Side-chain changes in a minibinder against UPF0102 protein LiPW39_27

A tryptophan near the end of the chain was the most distinctive residue of the binding site on LiPW39_27, a UPF0102 protein from the Patescibacteria group. Its large indole ring sat in a loop, against an 88-residue minibinder built from strands and helices. All structures and binding effects described here came from computation, not from measurement.

Target sequence: MPSEKRQFGDMGEERAVKFLEQKGYCVLDRNYRLKWGEIDIVAAKTSLLLGKIKEIIFVEVKAIDGFGSDGDLSLAAQNVHWRKQQRLIRAAKTYLAQKKISPEIPWRIDVMLVVFNPASGLAKIEHLENAVWGK

Starting binder sequence: MFYLNVMILRVGKYLFIIVVQLRPKDEPPQPSLTEEELKKFPKEVQEKVKKSAKELVDEFEKKYPDEIKKNKDKAYVSLKISVILVNQ

This is the structural model for those sequences.
């Protein structure tokens, strides 16, 4: 059985996927894993008329129990470290090459914070668009 | 470059999400809790949020001083505060 932490992360990812689909993104892949890195969600914006991919969005999901049992809690800050950022960029470029995505198609990396209330099942999402720029 | 610090701070029935990042100057500002809105909270809450936001900005600036300076013409250090009511 998956660990409690992995199950919590999977729930956050599900909420992120639904949020992206409600925003009009098409989710292309989930949990794209390499030996040295991973991408939680790969999504695309497509043209309405032709269904052509206009932009690829690679999403890092952070699921947070914002309503946990610890009373008046201060949740630890999550910083994206330089090393993790480089691994995300490498994984994104690998994905684009492996799927033969045209280099003319723009792409970006976003972060989604999924702040979860496990008692109610409700989540609040902060979508931090274009978290990597200048790549 | 990807420069982002996030803090989740719970104060009573409120959850504050504090985000500091380097953002391009030409993007529209993200919605954030205003000072006027923050003043509607109890003073203890206001002080905790302000202190935490300052700490996060200070940590960000200590971590990325060269990157901030290098990109000063194109980008700025953005502070965004969001609030969620517990049980919504």
């Amino acid at each position: 059985m998956p660990s409690e932490k992995r199950q919590f992360g999977d729930m956050g990812e599900e909420r992120a996927v639904k949020f992206l689909e409600q925003k009009g993104y098409c989710v292309l892949d989930r949990n794209y894993r390499l030996k040295w890195g991973e991408i939680d969600i790969v999504a695309a914006k497509t043209s309405l008329l032709l269904g052509k991919i206009k932009e690829i969005i690679f999403v890092e999901v952070k699921a947070i129990d914002g309503f946990g049992s610890d009373g008046d809690l201060s949740l630890a800050a999550q910083n994206v470290h330089w090393r993790k950022q480089q691994r995300l960029i490498r994984a994104a470029k690998t994905y684009l090459a492996q799927k033969k995505i045209s280099p003319e198609i723009p792409w970006r990396i976003d972060v989604m914070l999924v702040v979860f209330n496990p008692a109610s099942g409700l989540a609040k999402i902060e979508h931090l668009e274009n978290a990597v720029w200048g790549k | 470059m990807f420069y982002l610090n996030v803090m989740i701070l719970r104060v009573g029935k409120y959850l504050f999400i504090i985000v500091v990042q380097l953002r391009p100057k030409d993007e529209p500002p993200q919605p954030s809790l205003t000072e006027e809105e923050l003043k509607k909270f109890p003073k203890e809450v206001q002080e905790k949020v302000k202190k935490s936001a300052k700490e996060l900005v200070d940590e960000f600036e200590k971590k990325y001083p060269d990157e901030i300076k290098k990109n000063k013409d194109k980008a700025y250090v953005s502070l965004k505060i969001s609030v969620i009511l517990v049980n919504q």

In the starting model, binder M1, L22, P24, N71 and A75 gathered around that tryptophan, target W133. Binder F2, L4, V6, I17 and I19 covered a hydrophobic surface that included target V111, L113, V115 and L128, while binder K80 and S82 made polar contacts with target E126. Each variant below carried changes to the binder and was compared with its parent, the best design up to that point.

1. The variant with L to F at position 15 behaved in the model as a binder equivalent to the parent. In the binder's second strand, leucine had rested on target G66, and the larger ring also reached target F67 and V115. The binder shifted, however, and its M1 and F2 lost contact with target W82 and V80, respectively. Gains and losses may have cancelled, and the parent was kept.

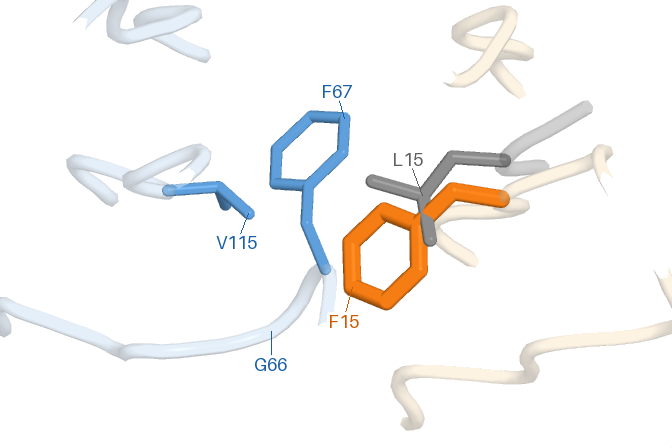
L to F at position 15, with the old side chain in gray, the new one in orange, and target G66, F67 and V115 in blue. The close-ups each come from a single predicted structure, whose polar contacts are dashed; only those that persist from model to model count as bonds in the text.

2. With V to I at position 19, the binder was predicted to associate with the target more readily than the parent did. This second-strand valine had touched target L128, and isoleucine reached target E126 as well. Both side chains are beta-branched and suit a strand, so the extra carbon probably covered more surface without disturbing the backbone. The change was carried forward.

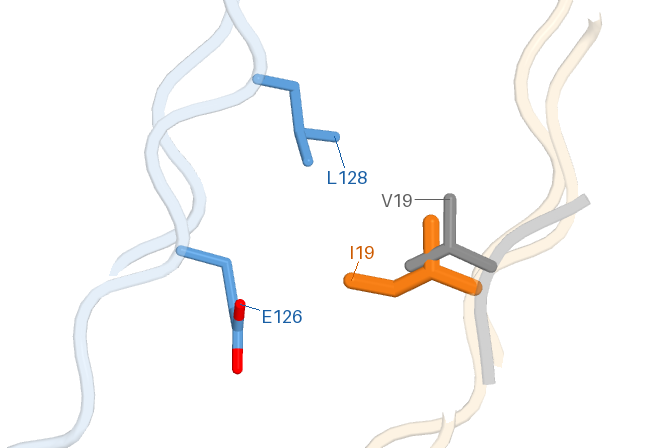
V to I at position 19, beside target E126 and L128.

3. Introducing F to G at position 2 and R to K at position 10 lowered predicted binding. In the binder's opening loop, glycine preserved the backbone hydrogen bond to target Q85 but had no ring to lay against that residue. In the first strand, lysine touched target F67, whereas arginine had touched target L75. Losing the ring was a plausible cost, although neither change was tested alone. Both were dropped.

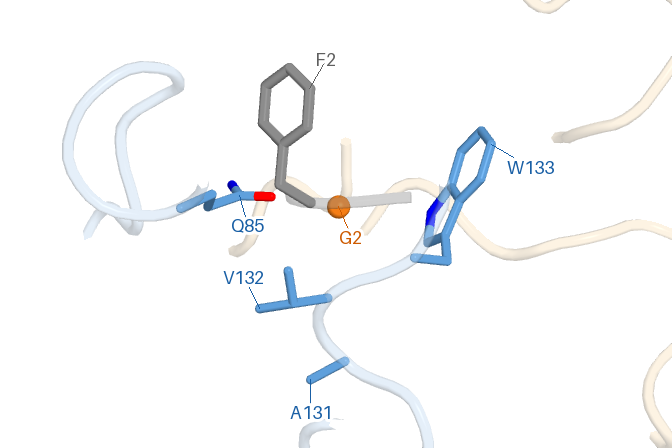
F to G at position 2, with target Q85, A131, V132 and W133.

4. When the binder underwent L to W at position 4, its complex was expected to form less readily. This first-strand leucine had contacted target W82 and L128, and tryptophan exchanged those partners for target V111. The rigid indole may have been too bulky to settle where leucine had fitted. The parent kept L4.

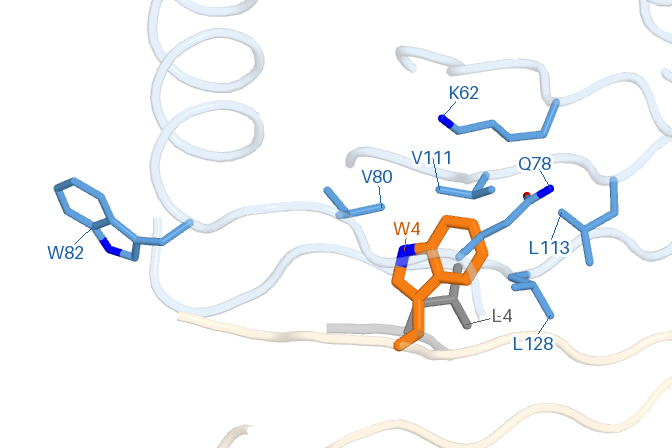
L to W at position 4, among target residues including W82, V111 and L128.

5. Binding was computed for Y to E at position 3, which neither helped nor hurt. The first-strand tyrosine had only grazed target Q85, and glutamate found no lasting partner. With so little contact at stake in this pose, even trading an aromatic ring for a negative charge seemed to matter little. The change was not kept.

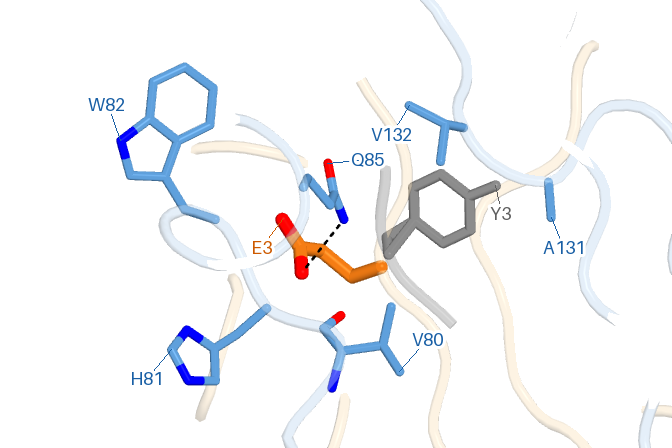
Y to E at position 3, near target V80, H81, W82 and Q85.

6. The variant with K to Y at position 80 was predicted to bind about as well as the parent. Lysine, in the third strand, had formed a salt bridge with target E126. Tyrosine instead hydrogen-bonded to that glutamate and lay against it, while binder Q30 gained a hydrogen bond to the backbone of target H127. These contacts may have made up for the lost charge pair. The parent stayed unchanged.

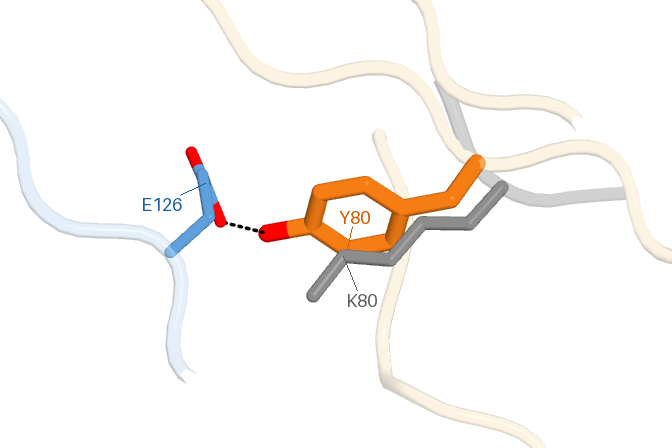
K to Y at position 80, beside target E126.

7. With N to L at position 5 and K to R at position 80, the modelled binder associated less readily than the parent. Neither side chain at position 5, in the first strand, touched the target consistently, and arginine maintained the salt bridge to target E126. The contacts did not explain the decline, which could not be assigned to either change. Neither was retained.

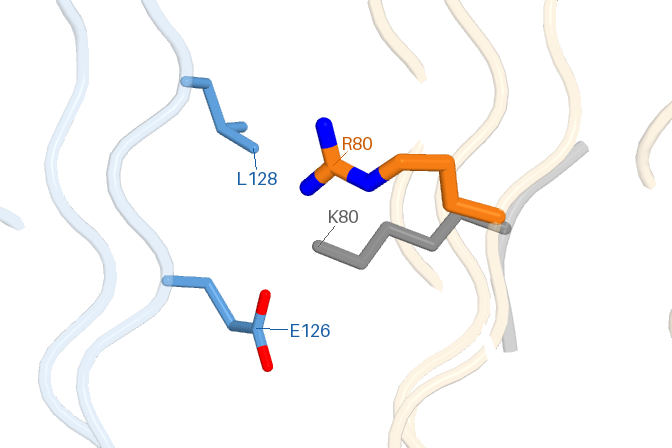
K to R at position 80, with target E126 and L128.

8. Introducing F to L at position 2 left predicted binding intact. Leucine preserved the backbone hydrogen bond to target Q85, but its side chain rested on target W82, A131 and V132, whereas the ring had rested on Q85. A sizeable aliphatic group could apparently stand in for phenylalanine by using neighboring nonpolar surface. With no clear gain, the parent kept F2.

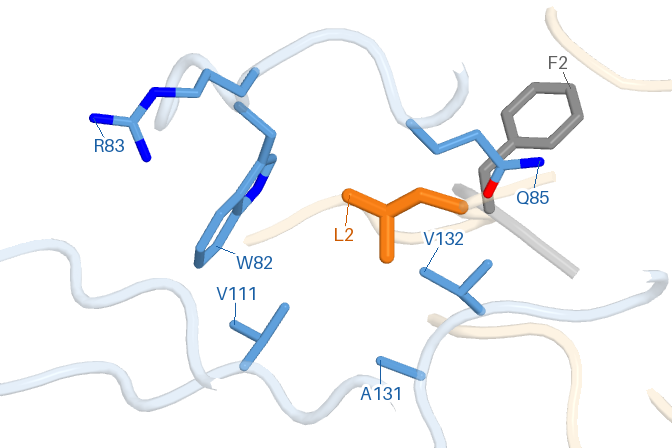
F to L at position 2, among target W82, Q85, A131 and V132.

9. When the binder underwent I to H at position 17, its complex was predicted to form far less readily. Like isoleucine, this second-strand histidine contacted target V115 and K124, and it added packing and a hydrogen bond with target E126. Meanwhile, binder I8 lost target I64. Placing a polar ring against valine, in place of a hydrophobic residue well suited to a strand, probably cost more than the hydrogen bond returned. The change was discarded.

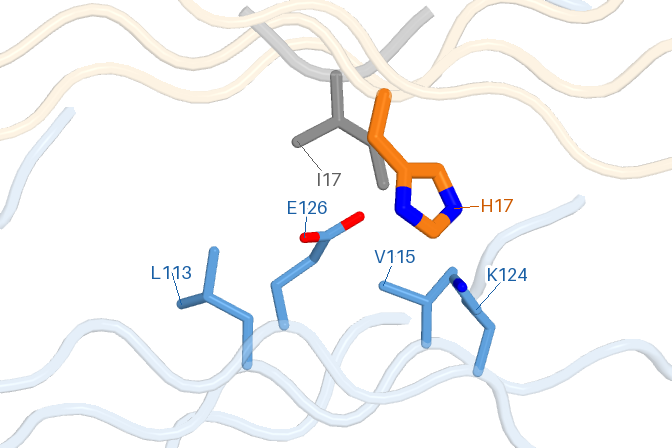
I to H at position 17, with target L113, V115, K124 and E126.

10. Binding was modelled for M to G at position 7, which helped. Methionine had lain against target A77, whereas glycine only brushed target L73 and S74. The binder shifted, and its L4 and V6 formed backbone-to-backbone hydrogen bonds with target N79 and A76, respectively. Removing the side chain probably let the first strand approach this target loop closely enough to pair with it, so a residue that made contact may also have been an obstacle. This variant became the parent.

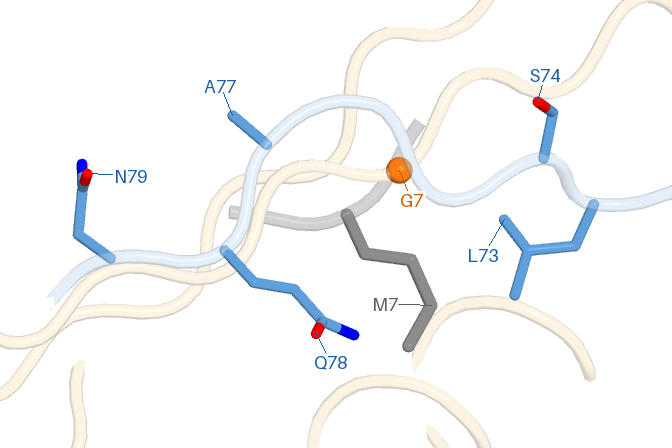
M to G at position 7, alongside target L73, S74, A77, Q78 and N79.

11. The variant with R to A at position 23 behaved in the prediction as a compromised binder. Arginine, in the second strand, had hydrogen-bonded to the backbone of target E129, while alanine made no stable contact. Binder I8, L15 and I17 also lost their respective contacts with target V115, F67 and E126. The cost may therefore have reflected a wider loosening more than the hydrogen bond itself. R23 was retained.

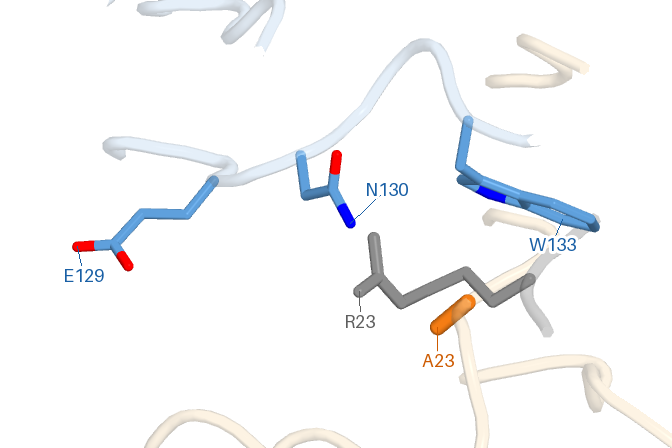
R to A at position 23, near target E129, N130 and W133.

12. With F to Y at position 2 and K to L at position 63, the binder was expected to associate more readily than the parent. Tyrosine kept most of phenylalanine's contacts, exchanged target A131 for L88, and added a backbone hydrogen bond with target N79. In the second helix, leucine lay against target Q78, to which lysine had hydrogen-bonded. A ring with a polar tip plausibly suited the mixed surface around position 2, but the two changes were not separated. Both were carried forward.

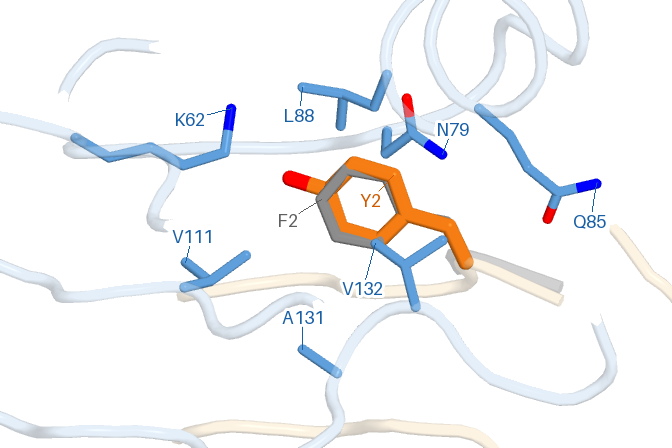
F to Y at position 2, among target N79, Q85, L88, V111 and V132.

13. Introducing Y to V at position 64 and I to A at position 84 raised predicted binding. Valine, in a binder loop, stayed against target V80 but gave up tyrosine's hydrogen bonds to the backbone of target N79 and V80. In the third strand, alanine settled against target K124, which isoleucine had scarcely reached. Binder Y2, Y3 and N5 also gained contacts with target K84, V80 and Q78, respectively, although binder L4 lost target L128. The smaller side chains may together have allowed a closer fit, and both entered the parent.

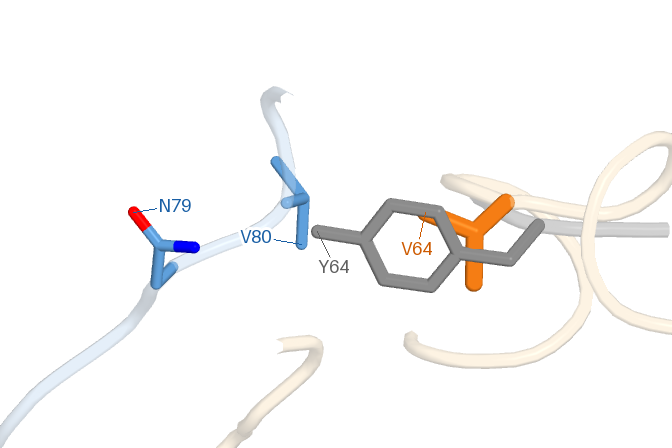
Y to V at position 64, beside target N79 and V80.

14. When the binder underwent R to L at position 23, the modelled complex formed less readily. Leucine could not reproduce arginine's hydrogen bond to the backbone of target E129 and only skimmed target N130 and W133. Some packing was gained elsewhere, but binder E27 no longer lay against target N130, nor binder V64 against target V80. Together with the alanine variant, this suggested that a long, charged side chain suited this polar loop better than a nonpolar one. The parent was kept.

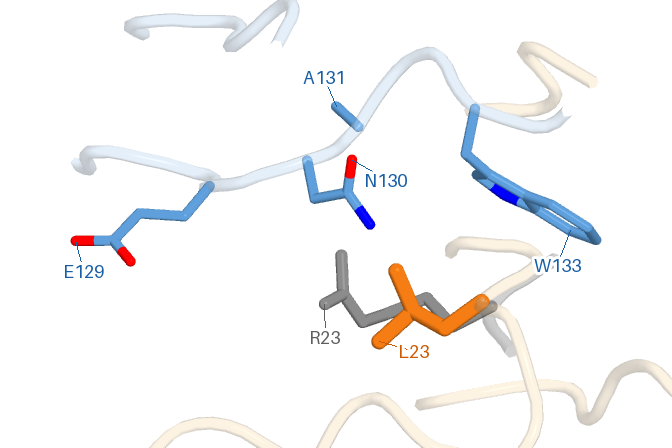
R to L at position 23, with target E129, N130, A131 and W133.

15. Binding was computed for G to T at position 7 together with R to L at position 23, a pairing that hurt it severely. Leucine again lacked the bond to target E129. Threonine, like glycine, made only glancing contact around target S74 and L75, but binder Y2 and L4 lost their backbone hydrogen bonds with target N79, and binder V6 lost its packing against target A77. Because leucine alone had cost less, threonine probably added to the damage by pushing the first strand away from the target loop. Both changes were dropped.

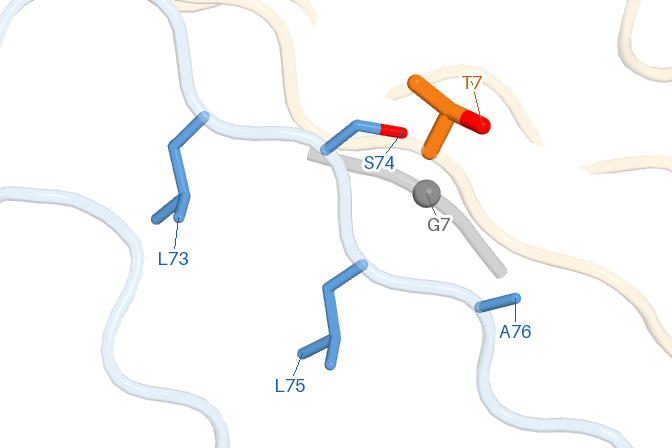
G to T at position 7, alongside target L73, S74, L75 and A76.

16. The variant with R to Y at position 10 and E to H at position 27 was predicted to be a weaker binder. Tyrosine preserved the backbone pairing with target G71 but lost arginine's contact with target D70. Histidine, in a binder loop, engaged target N130 much as glutamate had. Elsewhere, binder R23 lost its bond to target E129, and binder V64 left target V80. Removing a positive charge beside an aspartate may have contributed, though neither change was isolated. Neither was kept.

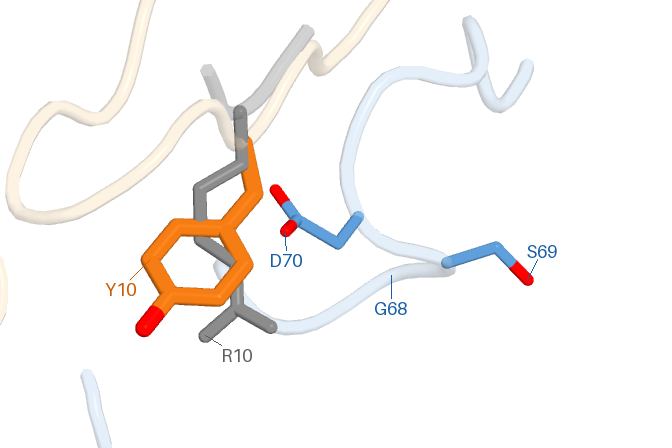
R to Y at position 10, near target G68, S69 and D70.

17. With E to Q at position 27, the modelled binder associated as readily as the parent. Glutamine maintained both the hydrogen bond and the packing with target N130, suggesting that this contact did not need a negative charge. Binder R23 lost its bond to target E129 here without evident cost, so that bond alone was unlikely to explain arginine's value. The parent kept E27.

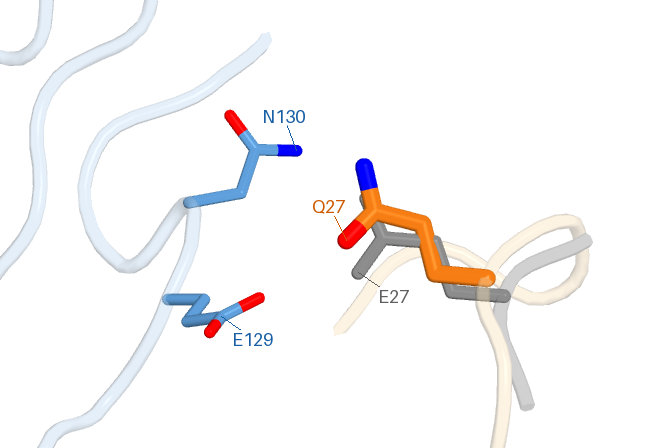
E to Q at position 27, beside target E129 and N130.

18. Introducing S to A at position 52 left computed binding about the same. Both side chains rested on target L73 from the binder's second helix. A leucine side chain offers no partner for a hydroxyl, which may explain why removing it made little difference. The change was not carried forward.

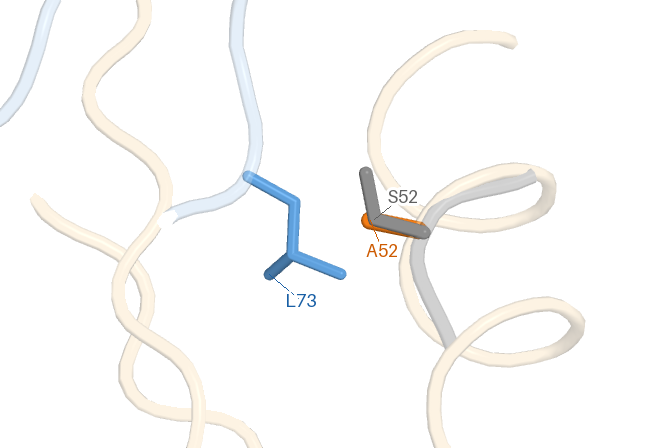
S to A at position 52, beside target L73.

19. When the binder underwent E to N at position 59 and K to R at position 80, its complex was expected to form as readily as the parent's. In the second helix, glutamate had lightly touched target L75 and Q78, and asparagine brushed only Q78. Arginine preserved the salt bridge with target E126. A peripheral change and a conserved charge seemed to be tolerated together, and the parent remained in place.

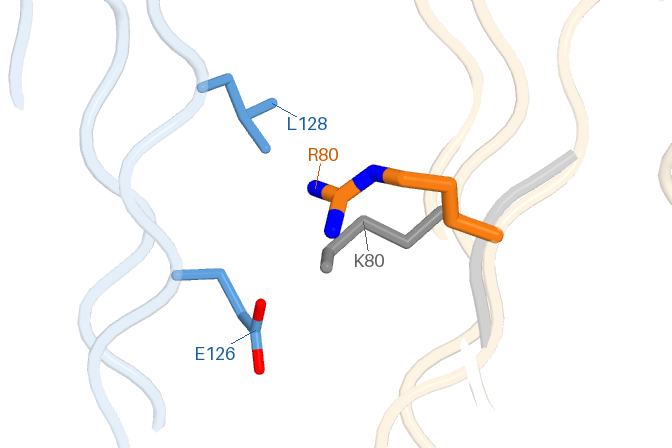
K to R at position 80, near target E126 and L128.

The best design overall was variant 13. It carried F to Y at position 2, M to G at position 7, V to I at position 19, K to L at position 63, Y to V at position 64 and I to A at position 84. It was predicted to bind far better than the starting design, and its interface was modelled with confidence.

Final binder sequence: MYYLNVGILRVGKYLFIIIVQLRPKDEPPQPSLTEEELKKFPKEVQEKVKKSAKELVDEFEKLVPDEIKKNKDKAYVSLKISVALVNQ

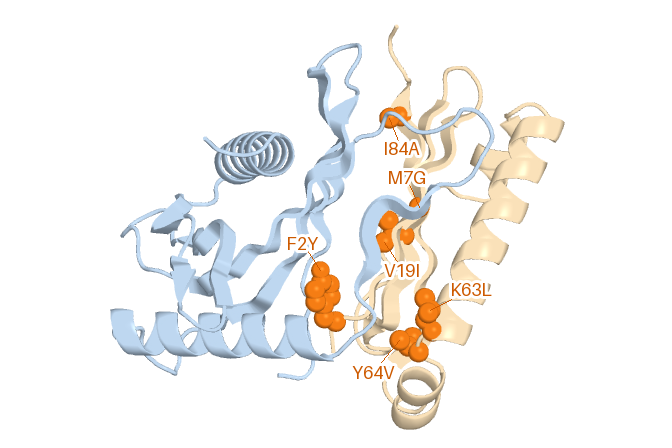
The whole final complex, with the target in pale blue, the binder in pale orange, and side chains that differ from the start as orange spheres.

The predictions favored a binder whose first strand lay close along the target loop from D70 to V80, with the backbones of binder L4, V6, I8 and R10 hydrogen-bonded to that of the target. Glycine at position 7 suited this arrangement better than methionine or threonine. Position 2 appeared to call for a substantial side chain, with leucine matching phenylalanine and tyrosine present in the best design. On the second strand, isoleucine was favored at positions 17 and 19, over the hydrophobic surface of target L113, V115 and L128. Binder Y2 with L63, and V64 with A84, were supported only as pairs.

Around this core, the favored design held target W133 with binder M1, L22, P24 and A75, and kept arginine at position 23 and, less certainly, at position 10. There was more freedom at position 80, where lysine or tyrosine could partner target E126, at position 27, where glutamate or glutamine could partner target N130, and at position 52, where serine or alanine served. The predictions argued against tryptophan at position 4, alanine or leucine at position 23 and probably glycine at position 2. Above all, they disfavored a polar ring at position 17 and, judging from the paired variant, a branched side chain at position 7.